User: What surface of the target does this nanobody cover? The target is ribonuclease VapC from Spirochaetales: MIIVLDASAGIEVALSREGAEIYERKIEKASKVITSELYKAETANVLWKYAMAGLLSKEEVQKRLKYCDELIDEYIDISENNEEALNEGIRIKHSVYDLLYLVIARRNGAILLTQDKKLKTIAKEIGVEIE
The starting nanobody is: QVQLQESGGGLVQPGGSLRLSCAASGSINDNNVLGWYRQAPGKQREPVAISPDEEHSQYAEPVKGRFTISRDNAQNKVYLQMNSLKPEDTAVYYCWLMNELTGESSWGQGTQVTVSS

Predicted structure:
């Protein structure tokens, strides 16, 4: 079983939030955990917001960012999927950012792990299995 | 600069509930990180609940499972539902907003919450 982990699910696991246990079980059973290079920027930005808010220290966000990275076995270059994401985005009227994780999942027959309600809706529309 | 005004504070018994409200003078959108902070007498202001976007929230450990932050971008409001209140939750609670594009932040004037028998 191949899994695509988006930034929202990665953060859920890295911060040990209520939803993390389900994702952790899927990750343990997966043969491979993959994601977009976009995941790196998105996870860092979420952690930056928590640091700016003073909820997490600089040391804690650095630790959690490393953990987000350690969940991933392989990063897929945006260039491998951005044309498909663009074509789908035009067809179904969603942004390229929404589609990068989804087209990776579709190309690899993977399950998308996400907390993002918008991504879950789009996944149904294009036939990507979600958790 | 966005102006923030809290309401809903008051006196409540241990185990009780309160819902704090914060009205913003300007638009709240996806570029805004929202939060609630508190300051007990003689202590530093500390974060309580942070909403970095419409889909996510994170809480300080002492309030996890008891407090819930929510936002209503259409009405420019942010809320803090506080359940199972304890005397140690007694503090002035402040609404906070940061624009993530500029790093600029704004604070409300605060609302007193007192948890006492």
């Amino acid at each position: 079983m191949i899994i695509v982990l988006d930034a929202s699910a990665g953060i859920e696991v890295a911060l040990s939030r209520e939803g993390a246990e389900i994702y952790e079980r899927k990750i343990e059973k997966a043969s491979k955990v993959i994601t977009s290079e976009l995941y790196k920027a998105e996870t860092a930005n979420v952690l930056w917001k928590y640091a700016m808010a003073g909820l997490l220290s600089k040391e804690e966000v650095q630790k959690r960012l490393k953990y987000c990275d350690e969940l991933i076995d392989e990063y897929i270059d945006i260039s491998e999927n951005n044309e498909e994401a663009l074509n789908e985005g035009i067809r179904i009227k969603h942004s390229v950012y929404d589609l990068l994780y989804l087209v990776i999942a579709r190309r690899n027959g993977a399950i998308l792990l996400t907390q993002d309600k918008k991504l879950k809706t789009i996944a149904k529309e294009i036939g990507v299995e979600i958790e | 600069q966005v102006q923030l005004q809290e309401s809903g504070g008051g006196l409540v018994q241990p185990g009780g509930s309160l819902r704090l409200s914060c009205a913003a003078s300007g638009s709240i959108n996806d570029n805004n990180v929202l939060g609630w902070y508190r300051q007990a007498p003689g202590k530093q202001r500390e974060p309580v609940a942070i909403s970095p976007d419409e889909e996510h929230s994170q809480y300080a450990e002492p309030v996890k499972g008891r407090f819930t932050i929510s936002r209503d971008n259409a009405q420019n409001k942010v809320y803090l539902q506080m359940n199972s209140l304890k005397p140690e939750d007694t503090a002035v609670y402040y609404c906070w907003l940061m624009n993530e594009l500029t790093g600029e932040s704004s604070w409300g004037q605060g609302t007193q919450v007192t948890v006492s028998s």

Reply: It covers a helical stretch from target N45 to A53, the loop residue L55 beyond it, and outlying residues such as R17. Numbering runs sequentially along each chain, without an antibody scheme. All structures and binding outcomes here are computed, not measured. Mutations are always in the binder, and each mutant is compared with the baseline, the best design so far.

User: P52 rests on target K49 and Y50, with a backbone hydrogen bond to K49, and E55 touches target K117. Does P52K with E55D strengthen binding?

Reply: No, predicted binding weakens, and no reliable pose emerges. A lysine beside target K49 may be repelled, but that is conjecture.

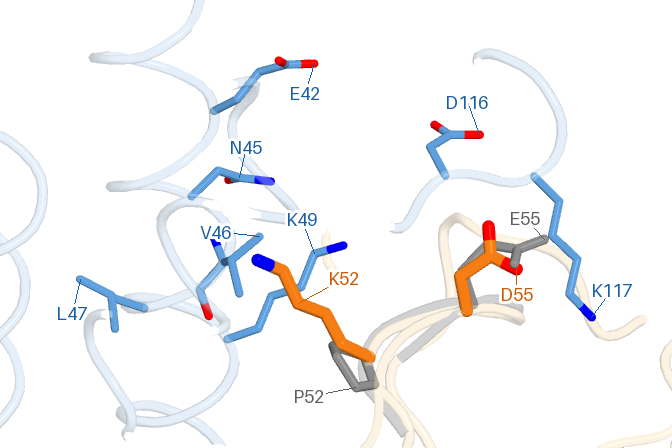
P52K and E55D overlaid on the earlier pose near target K49 and K117, with old side chains gray, new ones orange and target residues blue. In every panel, a dashed line is a polar contact in that particular model; a bond that most other predictions lack is treated as absent in the text.

User: The backbone of S57 hydrogen-bonds to target R17. What happens with P52G and S57T?

Reply: Binding likely goes down, again with an uncertain pose. Replacing rigid proline with glycine could loosen CDR2.

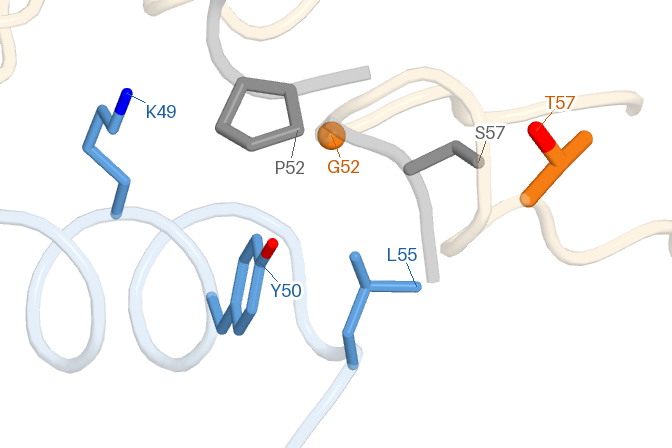
P52G and S57T with target K49, Y50 and L55.

User: G103 has no steady contact. Claim: a mutant with G103V and E55D binds about as well as the baseline. True or false?

Reply: False; it is predicted to bind far better and becomes the baseline. V103 lies against target W48, while D55 sits near the like-charged target D116. The new nonpolar contact seems the likelier benefit, though the mutations aren't separated.

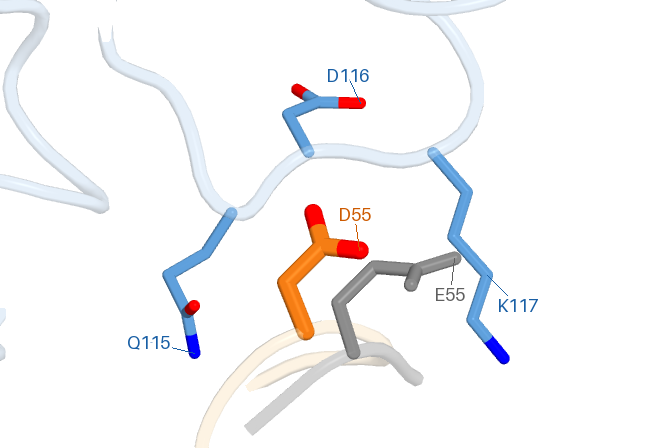
E55D with target Q115, D116 and K117.

User: Q58 touches target Y50 and L55, and E54 has no steady partner. Is the P52L, E54P, Q58E mutant a gain, loss or neutral?

Reply: A predicted gain, and all three carry forward. L52 keeps proline's contacts and P54 makes none. E58 adds a salt bridge to target R17 and a hydrogen bond to target Y50, and binder H56 now bonds to both. This polar network plausibly explains the improvement.

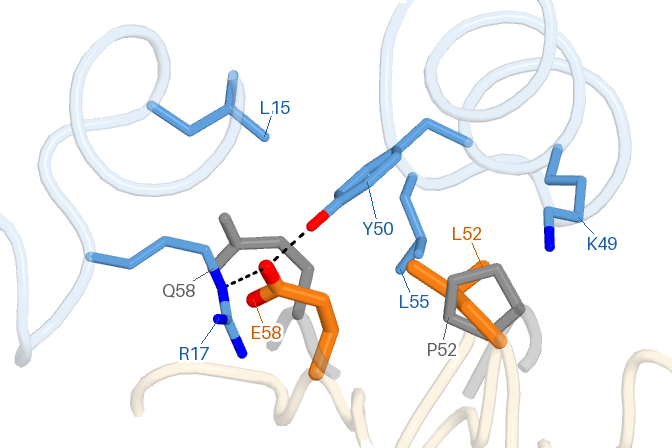
Q58E and P52L with target R17, K49, Y50 and L55.

User: H56 and E58 both engage target R17 and Y50, while S57 now only grazes R17. Do H56R, S57N and E58P strengthen binding?

Reply: No, modelled binding gets weaker. R56 pairs with target E12 but brings positive charge near R17, N57 has no steady contact, and P58 retains only packing. Dismantling the network probably outweighs the new ion pair.

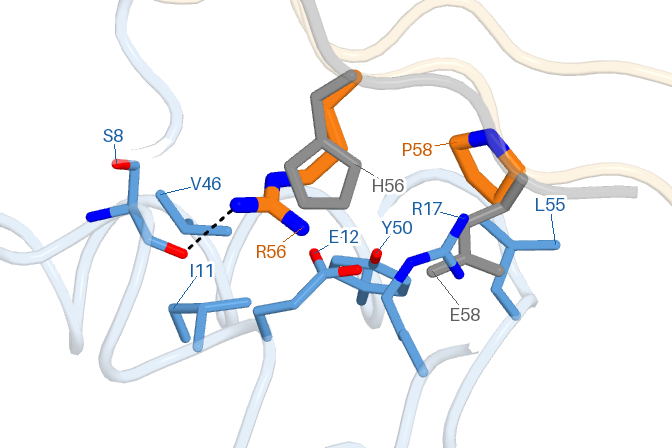
H56R and E58P with target E12, R17, V46 and Y50.

User: L52 leans on target K49 and Y50, and S57 hardly reaches R17. What happens with L52T and S57I?

Reply: Binding likely drops. T52 keeps the backbone bond but stops packing against K49, I57 finds no partner, and binder H56 loses target Y50. Threonine may be too short and polar here.

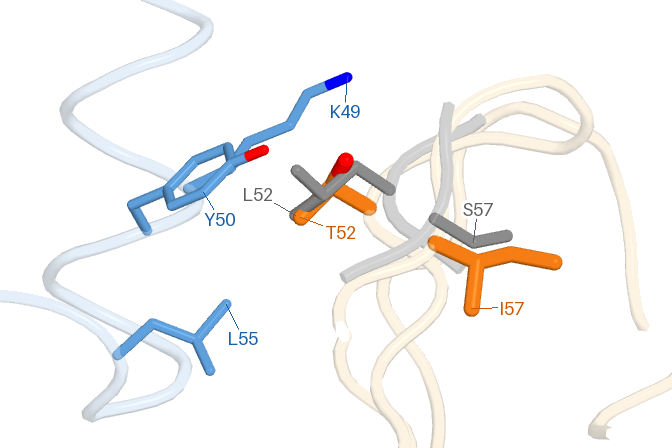
L52T and S57I with target K49, Y50 and L55.

User: I50 contacts target A53 and L55, and D55 lies by target D116 and K117. Claim: I50F, L52F and D55Y together leave binding about equal. True or false?

Reply: False; the prediction is far worse. F50 keeps the same partners, F52 extends to target A53 and L55, and Y55 rests on D116. Binder H56 loses its bond to target R17. Three new rings may distort CDR2 despite the added contact.

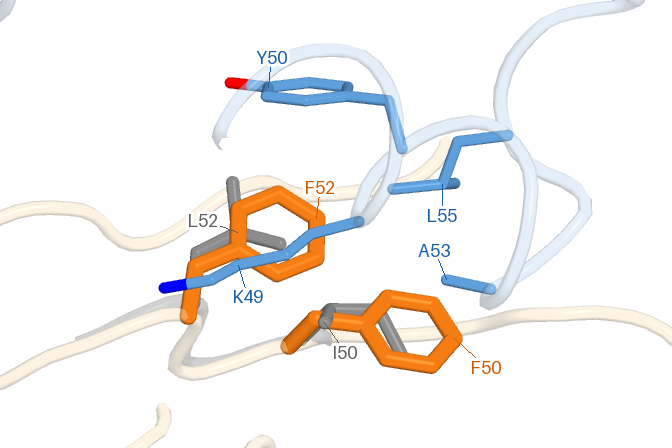
L52F and I50F with target K49, Y50, A53 and L55.

User: E100 forms a salt bridge with target K49 and a hydrogen bond with target N45. How would you label the L52V, D55Y, E100T mutant?

Reply: A large predicted loss. T100 makes neither bond, V52 loses the backbone bond to K49, and binder H56 loses both its hydrogen bonds. Y55 bonds to target D116, which apparently cannot compensate.

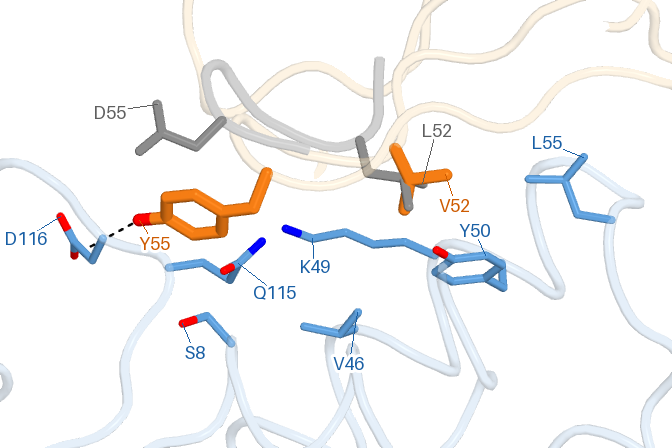
L52V and D55Y with target S8, K49, Y50 and D116.

User: N32 and L34 have no steady contacts, whereas H56 bonds to target R17 and Y50. Do N32V, L34V and H56T strengthen binding?

Reply: No, predicted binding stays about the same, and the baseline stands. Neither valine engages the target, and T56 only brushes R17 and Y50. The histidine's bonds therefore seem dispensable, which points to E58 as the more important member of the network.

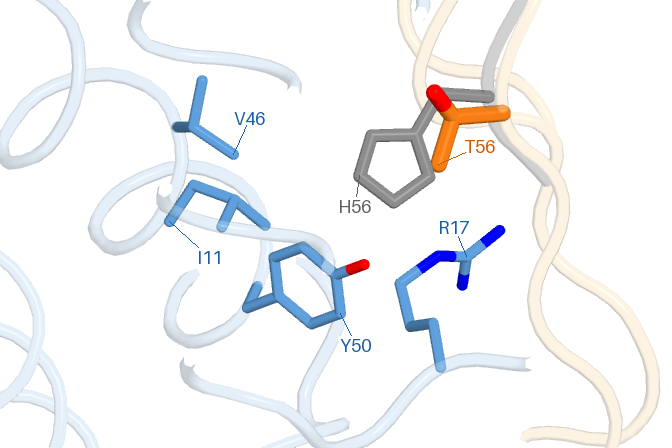
H56T with target I11, R17, V46 and Y50.

User: D55 still sits by target D116 and K117, and S57 at the edge of R17. What happens with D55Y and S57Q?

Reply: Binding likely falls sharply, even though Y55 hydrogen-bonds to D116 and Q57's backbone to R17. Binder I50 loses target A53, and H56 loses its bonds. Every D55Y mutant so far fares far worse, suggesting that the ring displaces the loop.

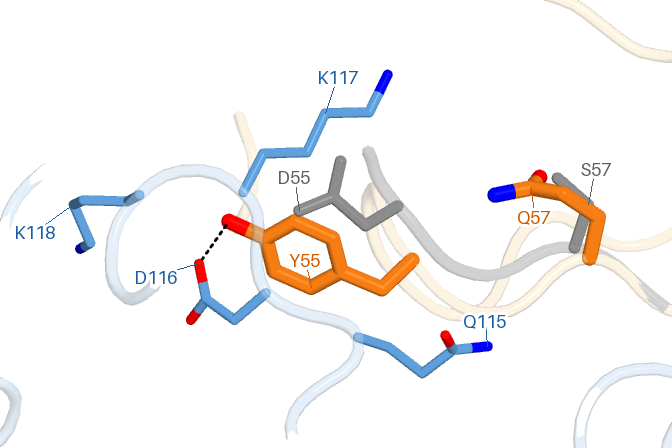
D55Y and S57Q with target Q115, D116 and K117.

User: D53 just brushes target K49, and I50 touches target A53 and L55. Claim: the I50V, D53W, S57T mutant and the baseline bind about equally. True or false?

Reply: False; it is predicted to bind better, and all three mutations are kept. W53 lies against target V46 and K49, V50 retains only target L55, and T57 still grazes R17. Binder L52 also reaches target L55. Tryptophan covering valine and the lysine's hydrocarbon stem is a plausible source of the gain.

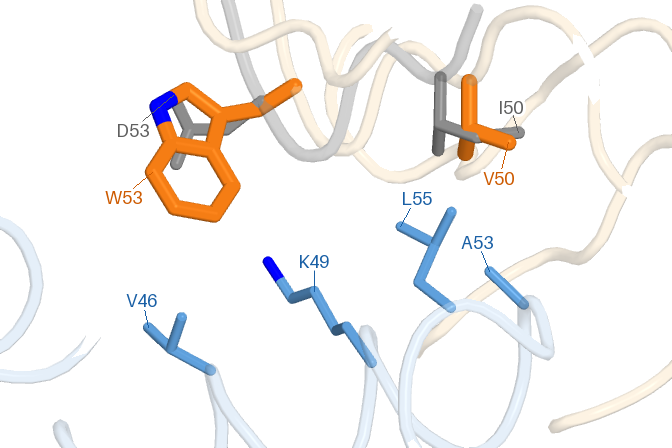
I50V and D53W with target V46, K49, A53 and L55.

User: V33 touches target K49, and L52 spans target K49, Y50 and L55. Are V33P and L52Y a gain, loss or neutral?

Reply: A large predicted loss, with no dependable pose to interpret. Proline might bend CDR1, or tyrosine might crowd the helix.

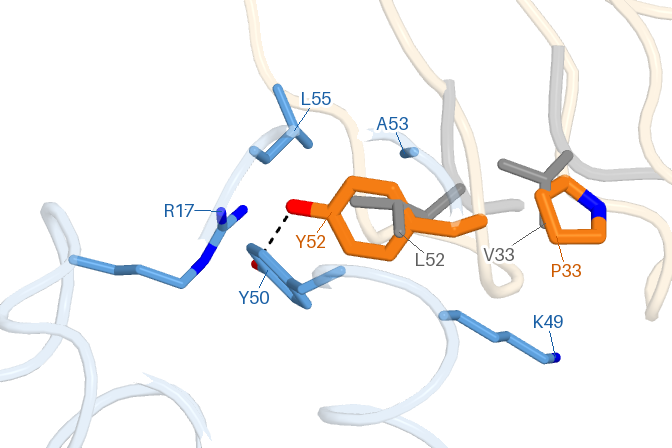
L52Y and V33P with target K49, Y50, A53 and L55.

User: H56 and E58 contact target R17 and Y50, and M98 lies on target W48 and M52. Do H56N, E58I and M98F strengthen binding?

Reply: No, it is expected to weaken. F98 keeps methionine's partners, N56 loses contact, and I58 packs without the salt bridge or hydrogen bond. Since H56T was tolerated, losing the glutamate is the likelier cause.

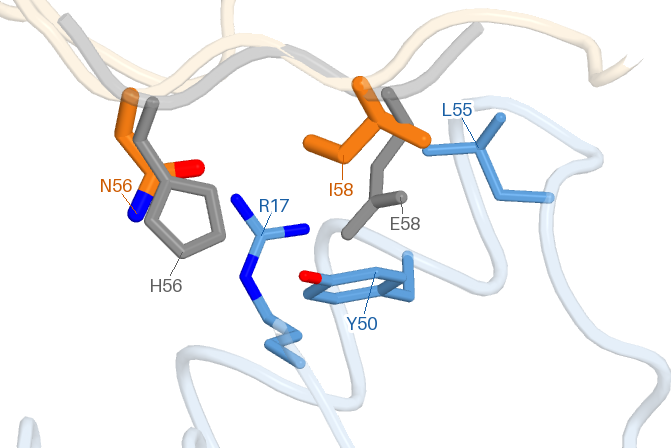
E58I and H56N with target R17, Y50 and L55.

User: T57 grazes target R17, E100 pairs with target K49, and V103 rests on target W48. What happens with T57A, E100L and V103Y?

Reply: Binding likely goes down. A57 and Y103 keep the same partners, while L100 touches W48 and K49 but cannot form the salt bridge. Binder V33 also loses K49. That lysine seems to favor an opposite charge nearby.

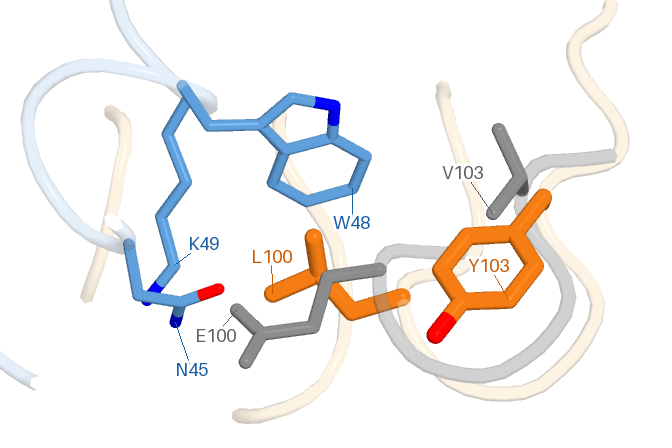
E100L and V103Y with target N45, W48 and K49.

User: V50 and L52 both touch target L55, and H56 adjoins target R17. Claim: V50T, L52I and H56K leave binding about equal. True or false?

Reply: False; computed binding is far worse. T50 puts a hydroxyl by that leucine, and I52 no longer reaches it. K56, like R56 earlier, pairs with target E12 but approaches R17. Poorer nonpolar packing and charge repulsion may both contribute.

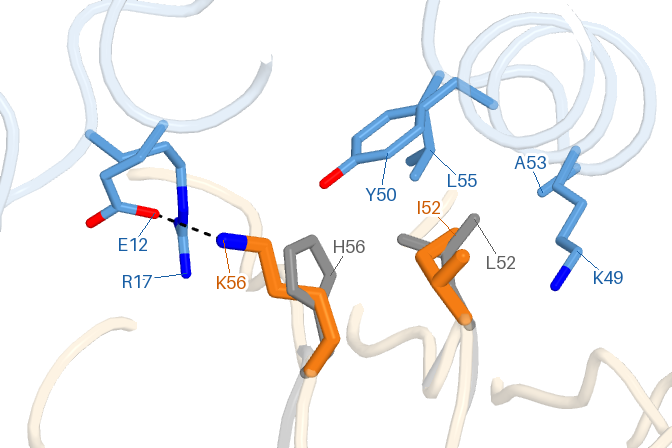
L52I and H56K with target E12, R17, Y50 and L55.

User: V33, L52 and E100 all contact target K49. Label the V33N, L52F, E100D mutant.

Reply: A large predicted loss. N33 scarcely reaches K49, and F52 again adds target A53. D100 keeps the salt bridge but stops packing on target W48 and K49, so charge alone may not suffice.

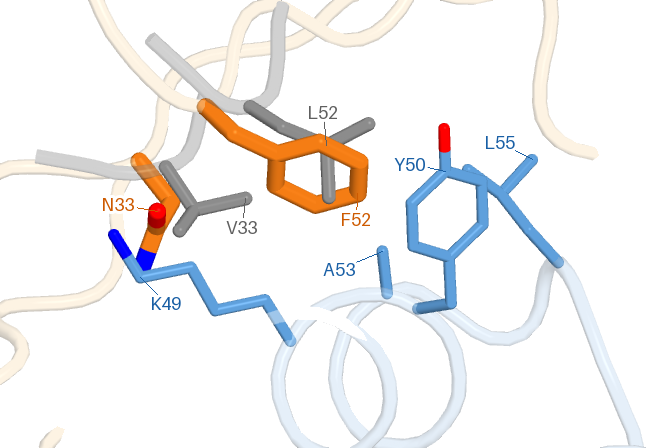
L52F and V33N with target K49, Y50, A53 and L55.

User: V50 touches target L55, H56 target R17 and Y50, and V103 target W48. Do V50I, H56T and V103G strengthen binding?

Reply: No, predicted binding is much weaker. I50 keeps L55, T56 makes only glancing contacts, and G103 almost loses W48. Earlier baselines carried I50, and H56T was tolerated, so uncovering W48 is the leading suspect.

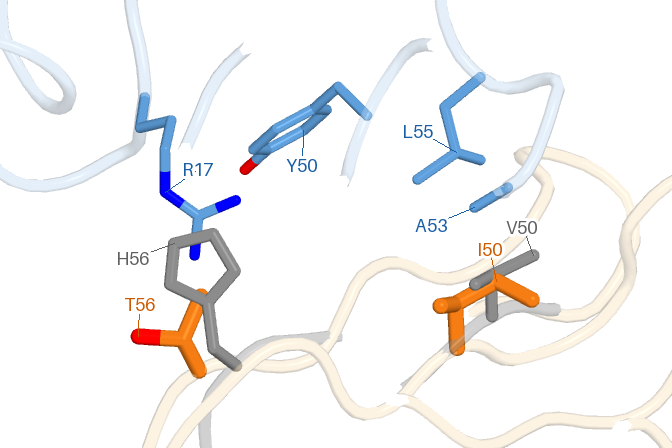
H56T and V50I with target R17, Y50, A53 and L55.

User: V33 meets target K49, H56 bonds to target Y50, and V103 covers target W48. What happens with V33Y, H56F and V103S?

Reply: Binding likely drops steeply. Y33 hydrogen-bonds to K49, F56 trades Y50 for target S8 and I11, and S103 still touches W48. Serine may cover that ring poorly, but the contacts don't clearly explain so large a fall.

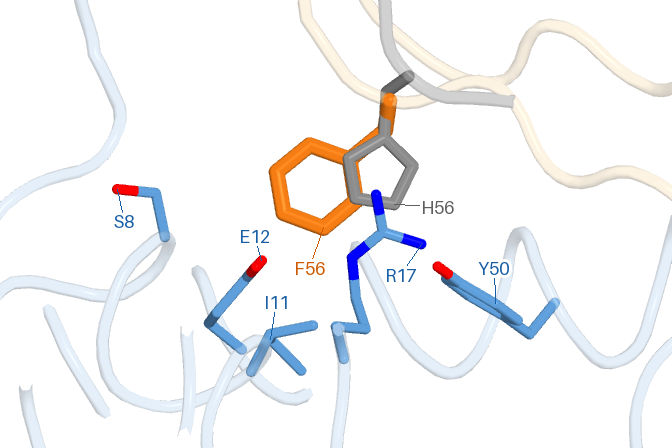
H56F with target S8, I11, R17 and Y50.

User: Which design is best overall, and what does this target want?

Reply: The best carries I50V, P52L, D53W, E54P, E55D, S57T, Q58E and G103V. It has a confidently modelled interface and is predicted to bind far better than the start: QVQLQESGGGLVQPGGSLRLSCAASGSINDNNVLGWYRQAPGKQREPVAVSLWPDHTEYAEPVKGRFTISRDNAQNKVYLQMNSLKPEDTAVYYCWLMNELTVESSWGQGTQVTVSS

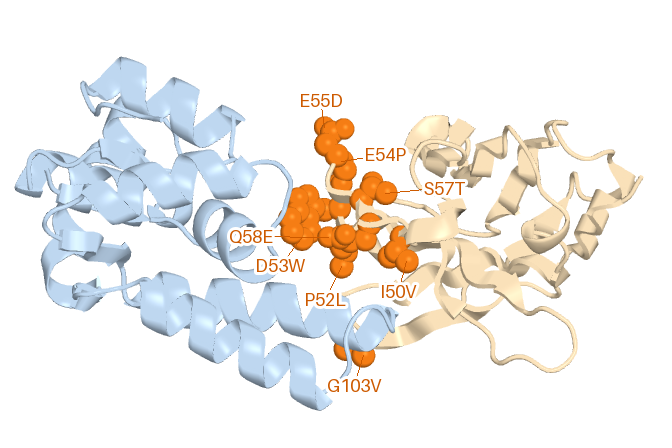
The final complex, with the target pale blue, the binder pale orange and changed side chains as orange spheres.

The predictions favor nonpolar cover along the target helix, flanked by acidic side chains, although mutations always came in groups and individual roles are inferred. Binder M98 and V103 cover target W48, and binder V33, L52 and W53 surround target K49. Binder P47, V50 and L52 meet target L55, while binder Y37 and W96 hold target A53. Glutamates suit binder positions 58 and 100, where they pair with target R17 and K49 while also packing against target Y50 and W48, respectively.

The predictions argue against removing those glutamates, shrinking position 103 to glycine or serine, replacing L52 with aromatic or beta-branched residues, placing tyrosine at 55, or putting a positive charge at 56 beside target R17.